The target is a two-component system response regulator from Verrucomicrobiota.

Target sequence: MKQRLLIVDDEPQIRELLGMFLEQKGFEIYRAGTAQECLDRVKASHPDLVVLDINLAGEDGLEVLVQIKELRPITKVVMLTGMGFLEDLLKEALNKGADGYVSKVLPMDELLAAIRRILPAA

Starting minibinder sequence: GMTIIELLERMLRKAKEAQKEYPDNRVLRVLIGYLEYALKYFKENGLDVDVDSDEDDEVGSRFARNVLDVIEFFVEKLKQDPKLADFGRNLFND

Structure prediction before any mutation:
């Protein structure tokens, strides 16, 4: 049974890149480009893990993180950060319940490794 | 030595030329989008490094290597399509 991932990023090219990569690794991929789409997809599809961009097109990804955890506390969340992401924001994400974080500029295998550490082996 | 911006610009031109022949190909569309994203990032951050440089501690060189690794992922996907395999094999080439 494939584990379900929701990729949330307002950059469609990044969303499609990560989707292609993770599909190839055996995951079932759902996509969202906005906070509302993310929350709707969490309600409808019950993803096992959400890959969530902290900078979501003028929306605060940390607020979306809080909302995901309120809707479904069991849903895991890995934050995606930019190269210039500040340590204070990482600490805040962890305090708000993020299960991990990965920079968008690291090799995609780093994201895969973070996901595997967080989701139980099937 | 070619710089990362020069290399990415060349790849983008080749990818856009291939797109004229295959305008609805998803892999090409995503590759072009990624190349545009990476070019914007290097230009805005002033990170134009020589691709022949092997200095692992420089931020620009590490990021450039990571970007090239992502492009290799696209190359492998392109090689799976007989119509685009030659383009994929030659994407890094002059």
């Amino acid at each position: 049974m494939k584990q379900r991932l929701l990729i949330v990023d307002d950059e469609p090219q990044i969303r499609e890149l990560l989707g292609m990569f993770l599909e190839q690794k055996g995951f079932e991929i759902y996509r969202a480009g906005t906070a509302q789409e993310c929350l709707d997809r969490v309600k409808a599809s019950h993803p096992d893990l959400v890959v969530l961009d902290i900078n979501l097109a003028g929306e605060d990804g940390l607020e979306v993180l809080v909302q995901i955890k309120e809707l479904r506390p069991i849903t895991k969340v890995v934050m995606l950060t930019g190269m210039g992401f500040l340590e204070d924001l990482l600490k805040e994400a962890l305090n708000k319940g993020a299960d991990g974080y990965v920079s968008k500029v690291l090799p995609m295998d780093e994201l895969l490794a973070a996901i595997r550490r967080i989701l139980p082996a099937a | 030595g070619m710089t990362i911006i020069e290399l990415l610009e060349r790849m983008l031109r080749k990818a856009k030329e291939a797109q004229k022949e295959y305008p609805d190909n998803r892999v090409l569309r995503v590759l072009i989008g990624y190349l545009e994203y990476a070019l914007k990032y290097f230009k805005e951050n002033g990170l134009d490094v020589d691709v022949d440089s092997d200095e692992d501690d420089e931020v620009g060189s590490r990021f450039a290597r990571n970007v090239l690794d992502v492009i290799e992922f696209f190359v492998e996907k392109l090689k799976q399509d007989p119509k685009l395999a030659d383009f994929g094999r030659n994407l890094f080439n002059d």

All structures and changes in binding described here are computed predictions, not measurements.

The first variant is R26Y+N66D+F73Y. In the starting binder, R26 on helix 2 touches target M20, while on helix 3, N66 touches target P107 and F73 sits among target L17, M20, F21 and M108. With the starting design as the baseline, the mutations sharply lower predicted affinity and are dropped. No reliable bound arrangement emerges, so contacts cannot show which mutation is responsible.

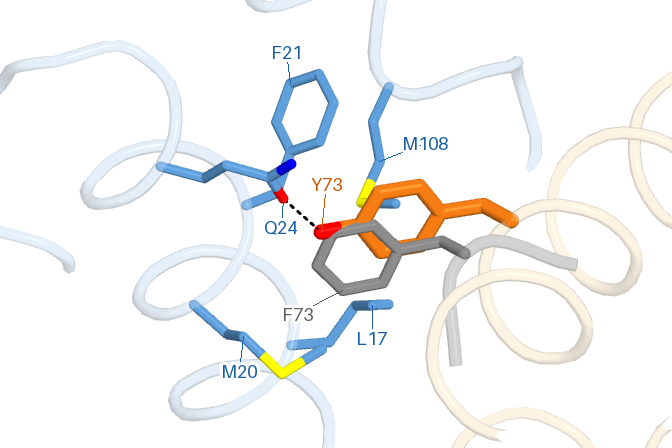
Binder F73Y near target L17, M20, F21, Q24 and M108, with the old side chain gray, the new one orange and target residues blue. These views use one predicted model apiece and draw its polar contacts as dashes; the text follows the consensus of the predictions, so the two can differ.

V30A+Y37F+F73L changes binder V30, which lies against target E16, L17 and M20, along with Y37, which touches target I14, and F73. Against the running best, still the starting design, predicted binding is far worse. The binder cannot be placed with confidence. Smaller side chains at 30 and 73 may leave the target's nonpolar surface poorly covered, though neither change is isolated.

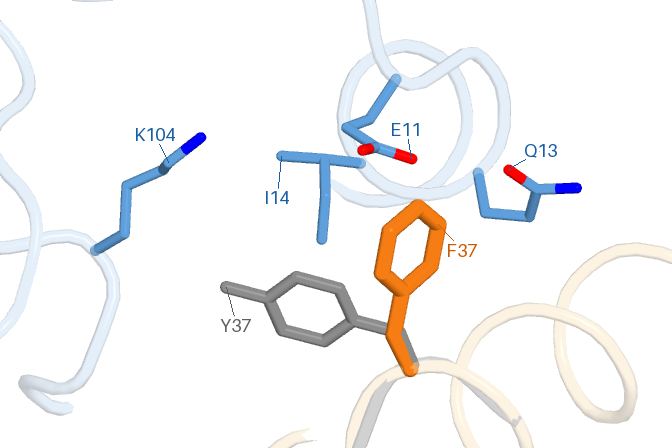
Binder Y37F near target E11, Q13, I14 and K104, with the variant laid onto the earlier pose.

Y37F+N66H+F73E alters the binder's contacts with target I14, P107 and the patch around L17, respectively. Following these mutations, the binder is predicted to bind much more weakly, and they are discarded. Its placement is again uncertain. Burying a glutamate among hydrophobic side chains is a plausible cost, but the other mutations may contribute.

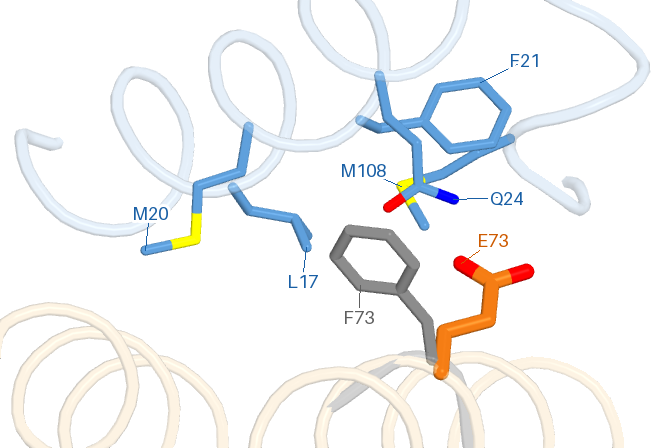
Binder F73E, superimposed on the earlier pose, near target L17, M20, F21, Q24 and M108.

K83E reverses a charge on binder helix 4, at a position with no persistent target contact. It keeps predicted affinity near baseline and is not retained. The glutamate also makes no lasting contact, which probably explains the indifference.

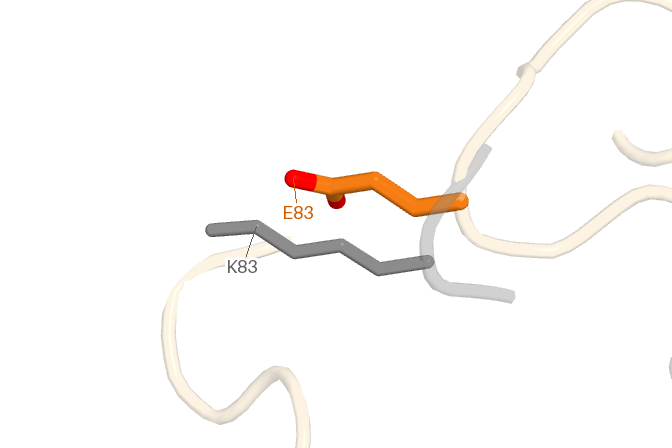
Binder K83E, with no target residue close enough to draw.

In R26E+V70N+F74L, the original R26 touches target M20 and lies near the like-charged target R31. On binder helix 3, V70 touches target L17 and M108, and F74 touches target L17. Relative to the running best, predicted binding is better, and all three mutations are carried forward. The new side chains keep the same packing partners, while binder K77 leaves target M20. Relief of repulsion from target R31 could help, but E26 now lies near another like charge, target E16, so the source of the gain is unclear.

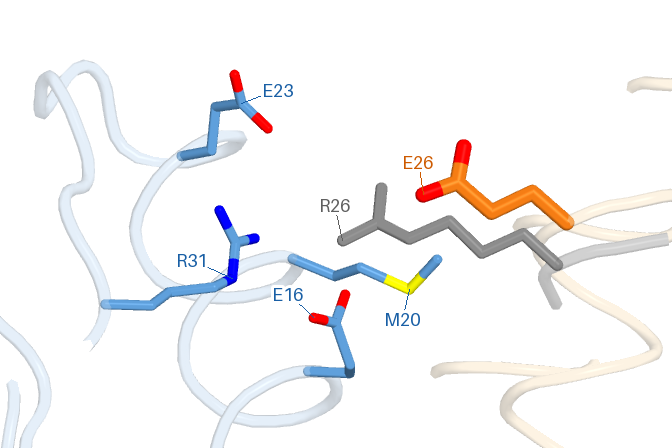
Binder R26E near target E16, M20, E23 and R31.

K77A removes a helix 3 lysine that, in the new running best, hydrogen-bonds to target Q24. Following this mutation, the binder is expected to bind about as strongly as before, and K77 stays. Alanine has no stable contact, and binder E26 loses target M20, but binder V27 and L74 gain it and Y37 reaches target Q13. The added packing may offset the lost bond.

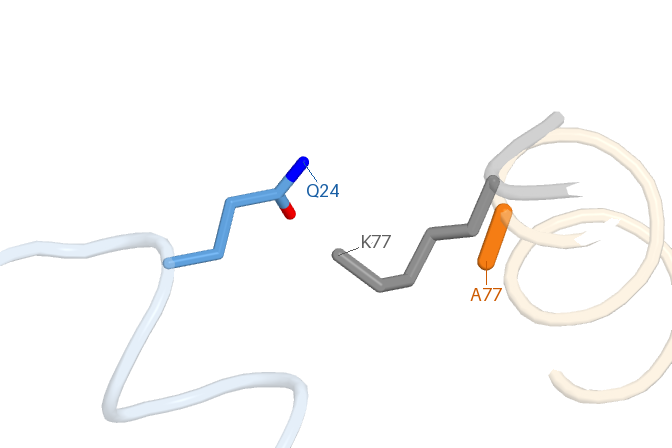
Binder K77A beside target Q24.

E26Y replaces the binder glutamate that touches target M20 and sits close to target E16. With the running best as the baseline, computed affinity is essentially unchanged, and E26 is kept. The tyrosine hydrogen-bonds to target E16 and rests against both residues, while binder Y37 gains target Q13. These apparently favorable contacts bring no benefit, suggesting that position 26 has limited influence.

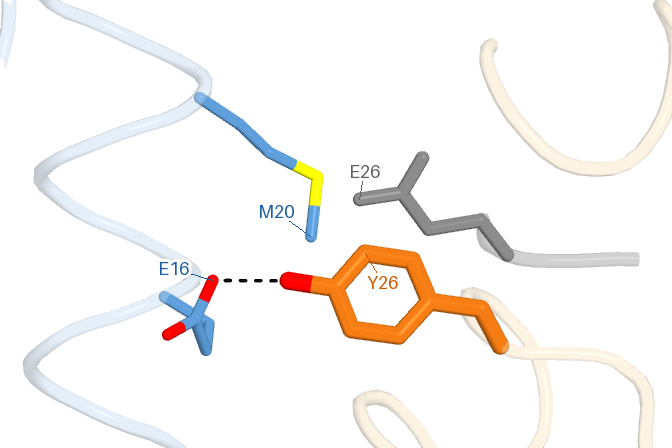
Binder E26Y beside target E16 and M20.

F73Y adds a hydroxyl to the binder ring surrounded by target L17, M20, F21, Q24 and M108. Compared with the running best, predicted binding is worse, so phenylalanine remains. Tyrosine keeps these neighbors and hydrogen-bonds to target Q24, while binder K77 loses its own bond to that residue and touches target M20. One hydrogen bond thus replaces another, probably at the cost of bringing a polar group into a largely nonpolar site.

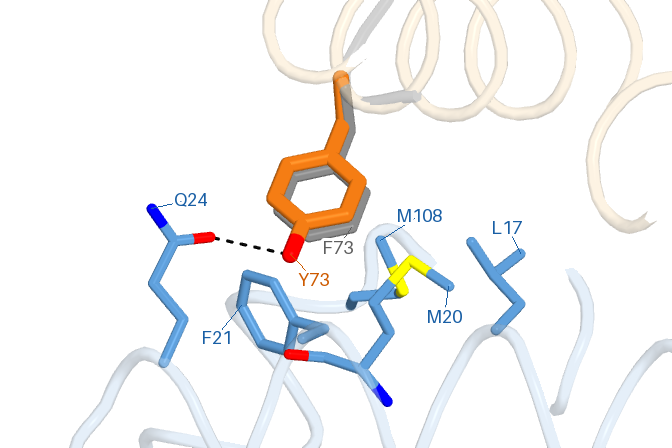
Binder F73Y among target L17, M20, F21, Q24 and M108.

K77T shortens the binder side chain that hydrogen-bonds to target Q24. Following this mutation, the binder is predicted to bind more strongly and becomes the running best. Threonine preserves the bond, binder V27 replaces E26 against target M20, and binder Y37 gains target Q13. Alanine produces similar shifts without a gain, so the advantage may lie in making the bond from a short, less flexible side chain.

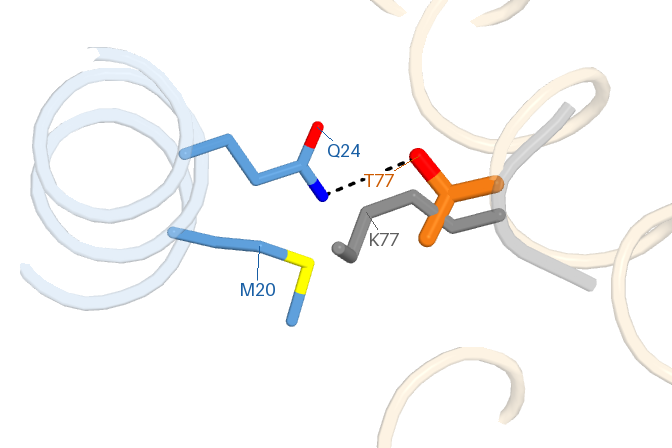
Binder K77T near target M20 and Q24.

Y41K+V49P+V59E changes two binder residues that touch target M83, Y41 on helix 2 and V59 on helix 3, and the loop residue V49, which has no regular target contact. The combination raises predicted affinity above the running best and is adopted. K41 forms a salt bridge with target E11, E59 still touches target M83, and P49 stays out of the interface. The new charge pair is a likely contributor, although its effect cannot be separated from the others.

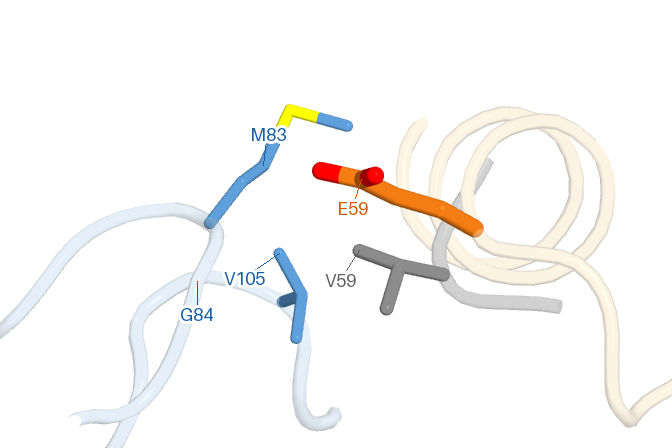
Binder V59E near target M83, G84 and V105.

Y37Q replaces the helix 2 ring that now lies across target E11, Q13 and I14. Against the running best, modelled binding is worse, and the mutation is rejected. Glutamine hydrogen-bonds to target E11 but loses the ring's packing, suggesting that nonpolar coverage matters more here than an added polar bond.

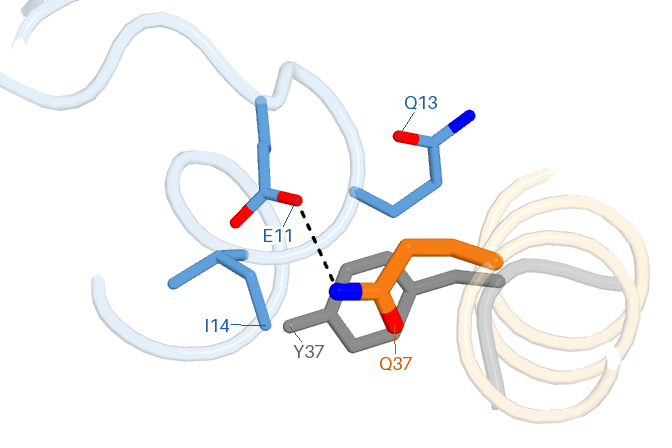
Binder Y37Q beside target E11, Q13 and I14.

F63A+F73L+L74R alters binder helix 3, where F63 touches target M83, F73 occupies the hydrophobic patch and L74 touches target L17. Following these mutations, predicted binding is much weaker, and none is kept. The binder docks differently: A63 has no lasting contact, L73 retains only target M108, and R74 touches target L17 while hydrogen-bonding to the backbone of target K104 and L106. Losing two rings and adding a charge may together destabilize the original arrangement.

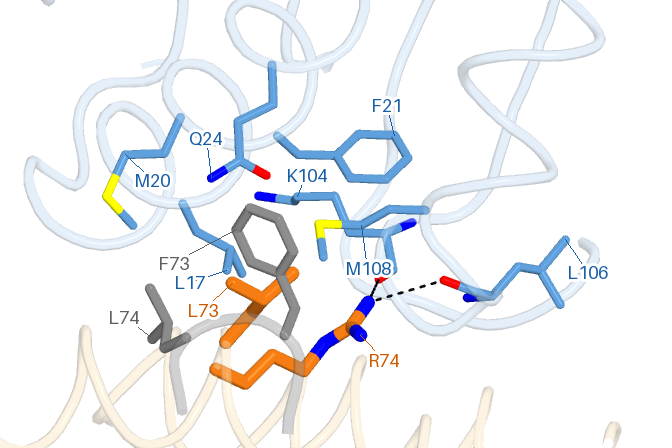
Binder F73L+L74R near target L17, M20, F21, Q24, K104, L106 and M108.

In Y34W+Y37A+N70F, the original Y34 on helix 2 touches target I14 and L17, Y37 covers target E11, Q13 and I14, and N70 touches target L17 and M108. The set lowers predicted affinity far below the running best and is dropped. No dependable complex is obtained. Crowding at 34 and 70 and lost packing at 37 are possible causes.

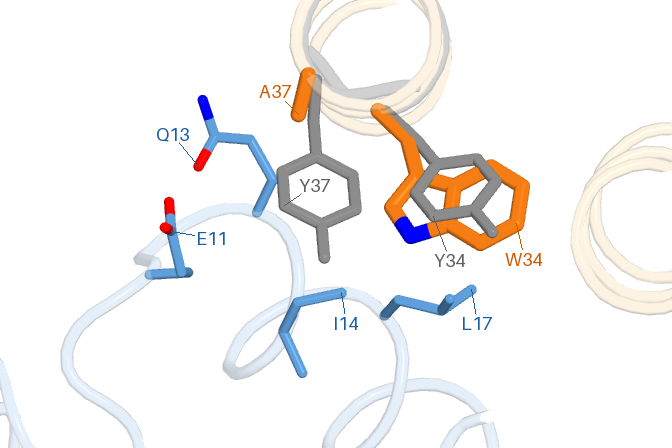
Binder Y34W+Y37A, overlaid on the earlier pose, near target E11, Q13, I14 and L17.

A85R changes an alanine on binder helix 4 that has no consistent target contact. Predicted binding is about equivalent to the running best, which is retained. Arginine finds no stable partner either, as expected for a position outside the interface.

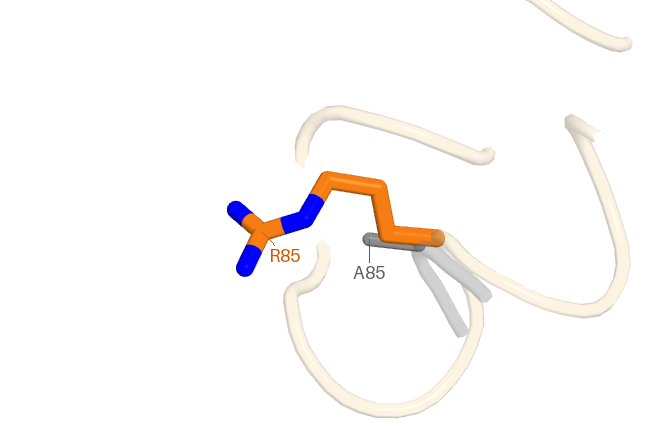
Binder A85R, with no target residue near enough to show.

Y37L puts an aliphatic side chain in place of the binder ring on target E11, Q13 and I14. Following this mutation, the binder is predicted to bind more strongly, and L37 is carried forward. Leucine keeps the same partners, and binder E26 is no longer close to target E16. A compact hydrophobic group may fit this surface better than a ring while supplying the packing that glutamine lacks.

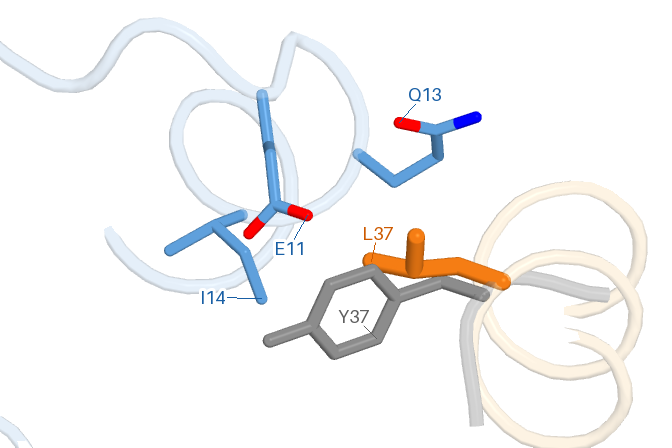
Binder Y37L beside target E11, Q13 and I14.

K16R+S61V+N70V changes binder K16 on helix 1 and S61 on helix 3, neither in regular contact with the target, and N70, which touches target L17. With the running best as the baseline, predicted affinity falls steeply, and the variant is discarded. V70 touches target L17 and M108, while R16 and V61 remain without partners. Binder F63 and N66 gain packing with target V105 and L106, respectively. However, binder T77 loses its bond to target Q24, and target E16 loses binder V30 and is again near binder E26. These costs may outweigh the extra packing.

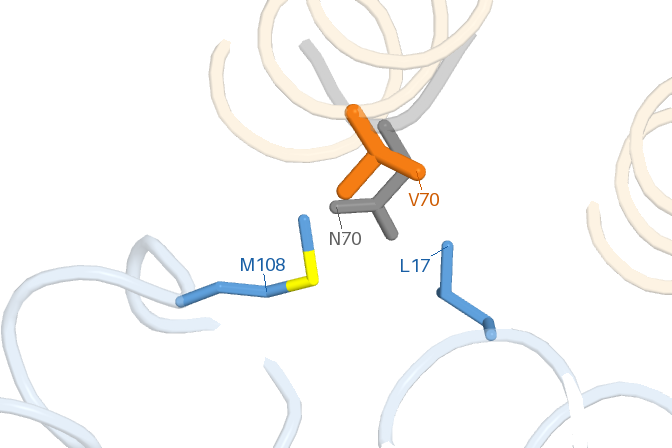
Binder N70V beside target L17 and M108.

E17A+S61V+A85R changes positions on binder helices 1, 3 and 4, none with a persistent target contact. Relative to the running best, computed binding is about the same, and the mutations are not adopted. The new residues also stay clear of the interface. Tolerance of S61V here suggests that the preceding loss involves N70V or K16R, with N70V the likelier because it touches the target.

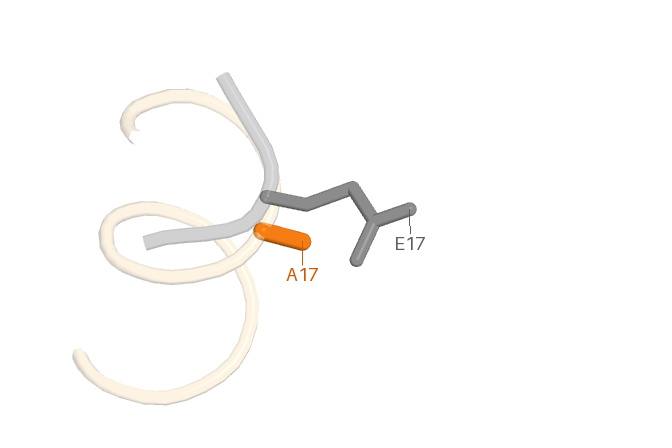
Binder E17A, with no target residue within drawing range.

V30I enlarges the helix 2 valine lying against target E16 and M20. Following this mutation, the binder is expected to bind about as strongly as before, so valine stays. Isoleucine keeps only target E16, and its extra carbon appears to add no useful packing.

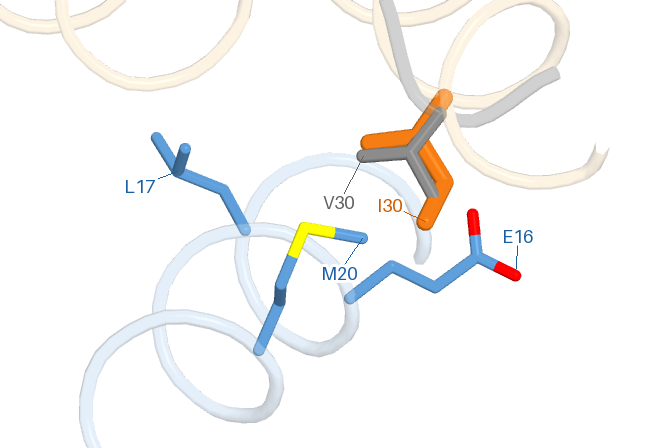
Binder V30I near target E16, L17 and M20.

L37F replaces the binder leucine on target E11, Q13 and I14 with an aromatic ring. It lowers predicted affinity relative to the running best and is not kept. Phenylalanine touches the same residues, but binder N66 loses a hydrogen bond to the backbone of target L106. Since both aromatic residues trail leucine, ring shape or bulk is a likelier drawback than the tyrosine hydroxyl.

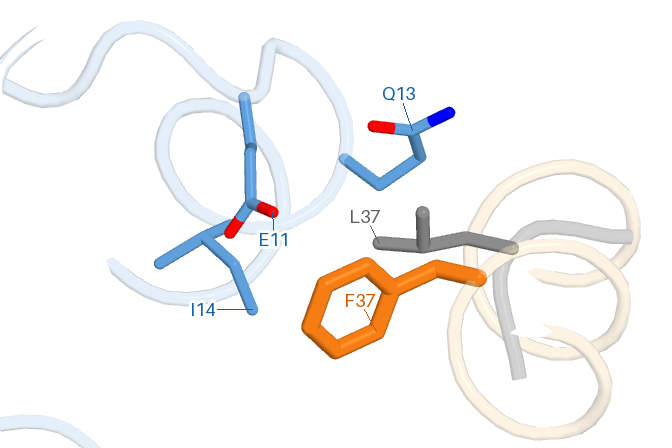
Binder L37F beside target E11, Q13 and I14.

The best design overall carries R26E+Y37L+Y41K+V49P+V59E+V70N+F74L+K77T. Its predicted binding is far better than that of the starting design, and its interface is modelled with confidence.

Final sequence: GMTIIELLERMLRKAKEAQKEYPDNEVLRVLIGYLELALKKFKENGLDPDVDSDEDDEEGSRFARNVLDNIEFLVETLKQDPKLADFGRNLFND

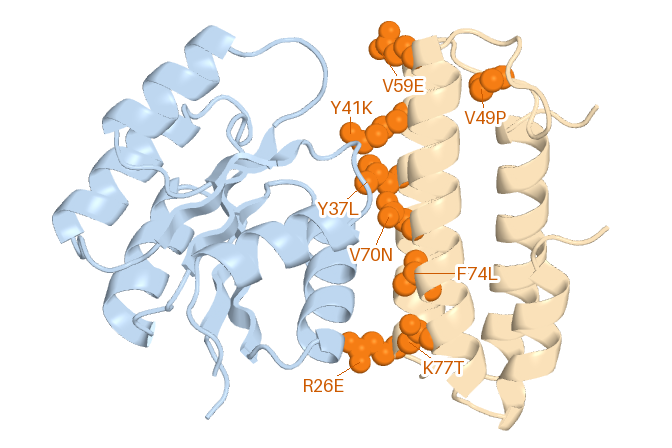
The final complex, with the target pale blue, the binder pale orange and side chains that differ from the start as orange spheres.

The predictions favor a binder whose helices 2 and 3 cover the hydrophobic surface formed by target I14, L17, M20, F21 and M108. At binder position 73, phenylalanine is preferred to tyrosine, and at 37, leucine is preferred to tyrosine, phenylalanine and glutamine. Binder Y34, N70 and L74 surround target L17, and binder V27 and V30 cover target M20, with isoleucine tolerated at 30. The individual contributions of these supporting residues are not established.

Around this core, the predictions favor matched polar groups, most clearly a short hydrogen-bonding threonine at binder 77 facing target Q24. The best model also pairs binder K41 and R29 with target E11 and E16, rests binder E59 against target M83, and bonds binder N66 to the backbone of target V105 and L106. Binder position 26 accepts glutamate or tyrosine, and variants confined to residues outside the interface bring no predicted gain. The changes to avoid are replacing F73, trading nonpolar packing for a hydrogen bond, and shrinking, enlarging or charging several core side chains at once.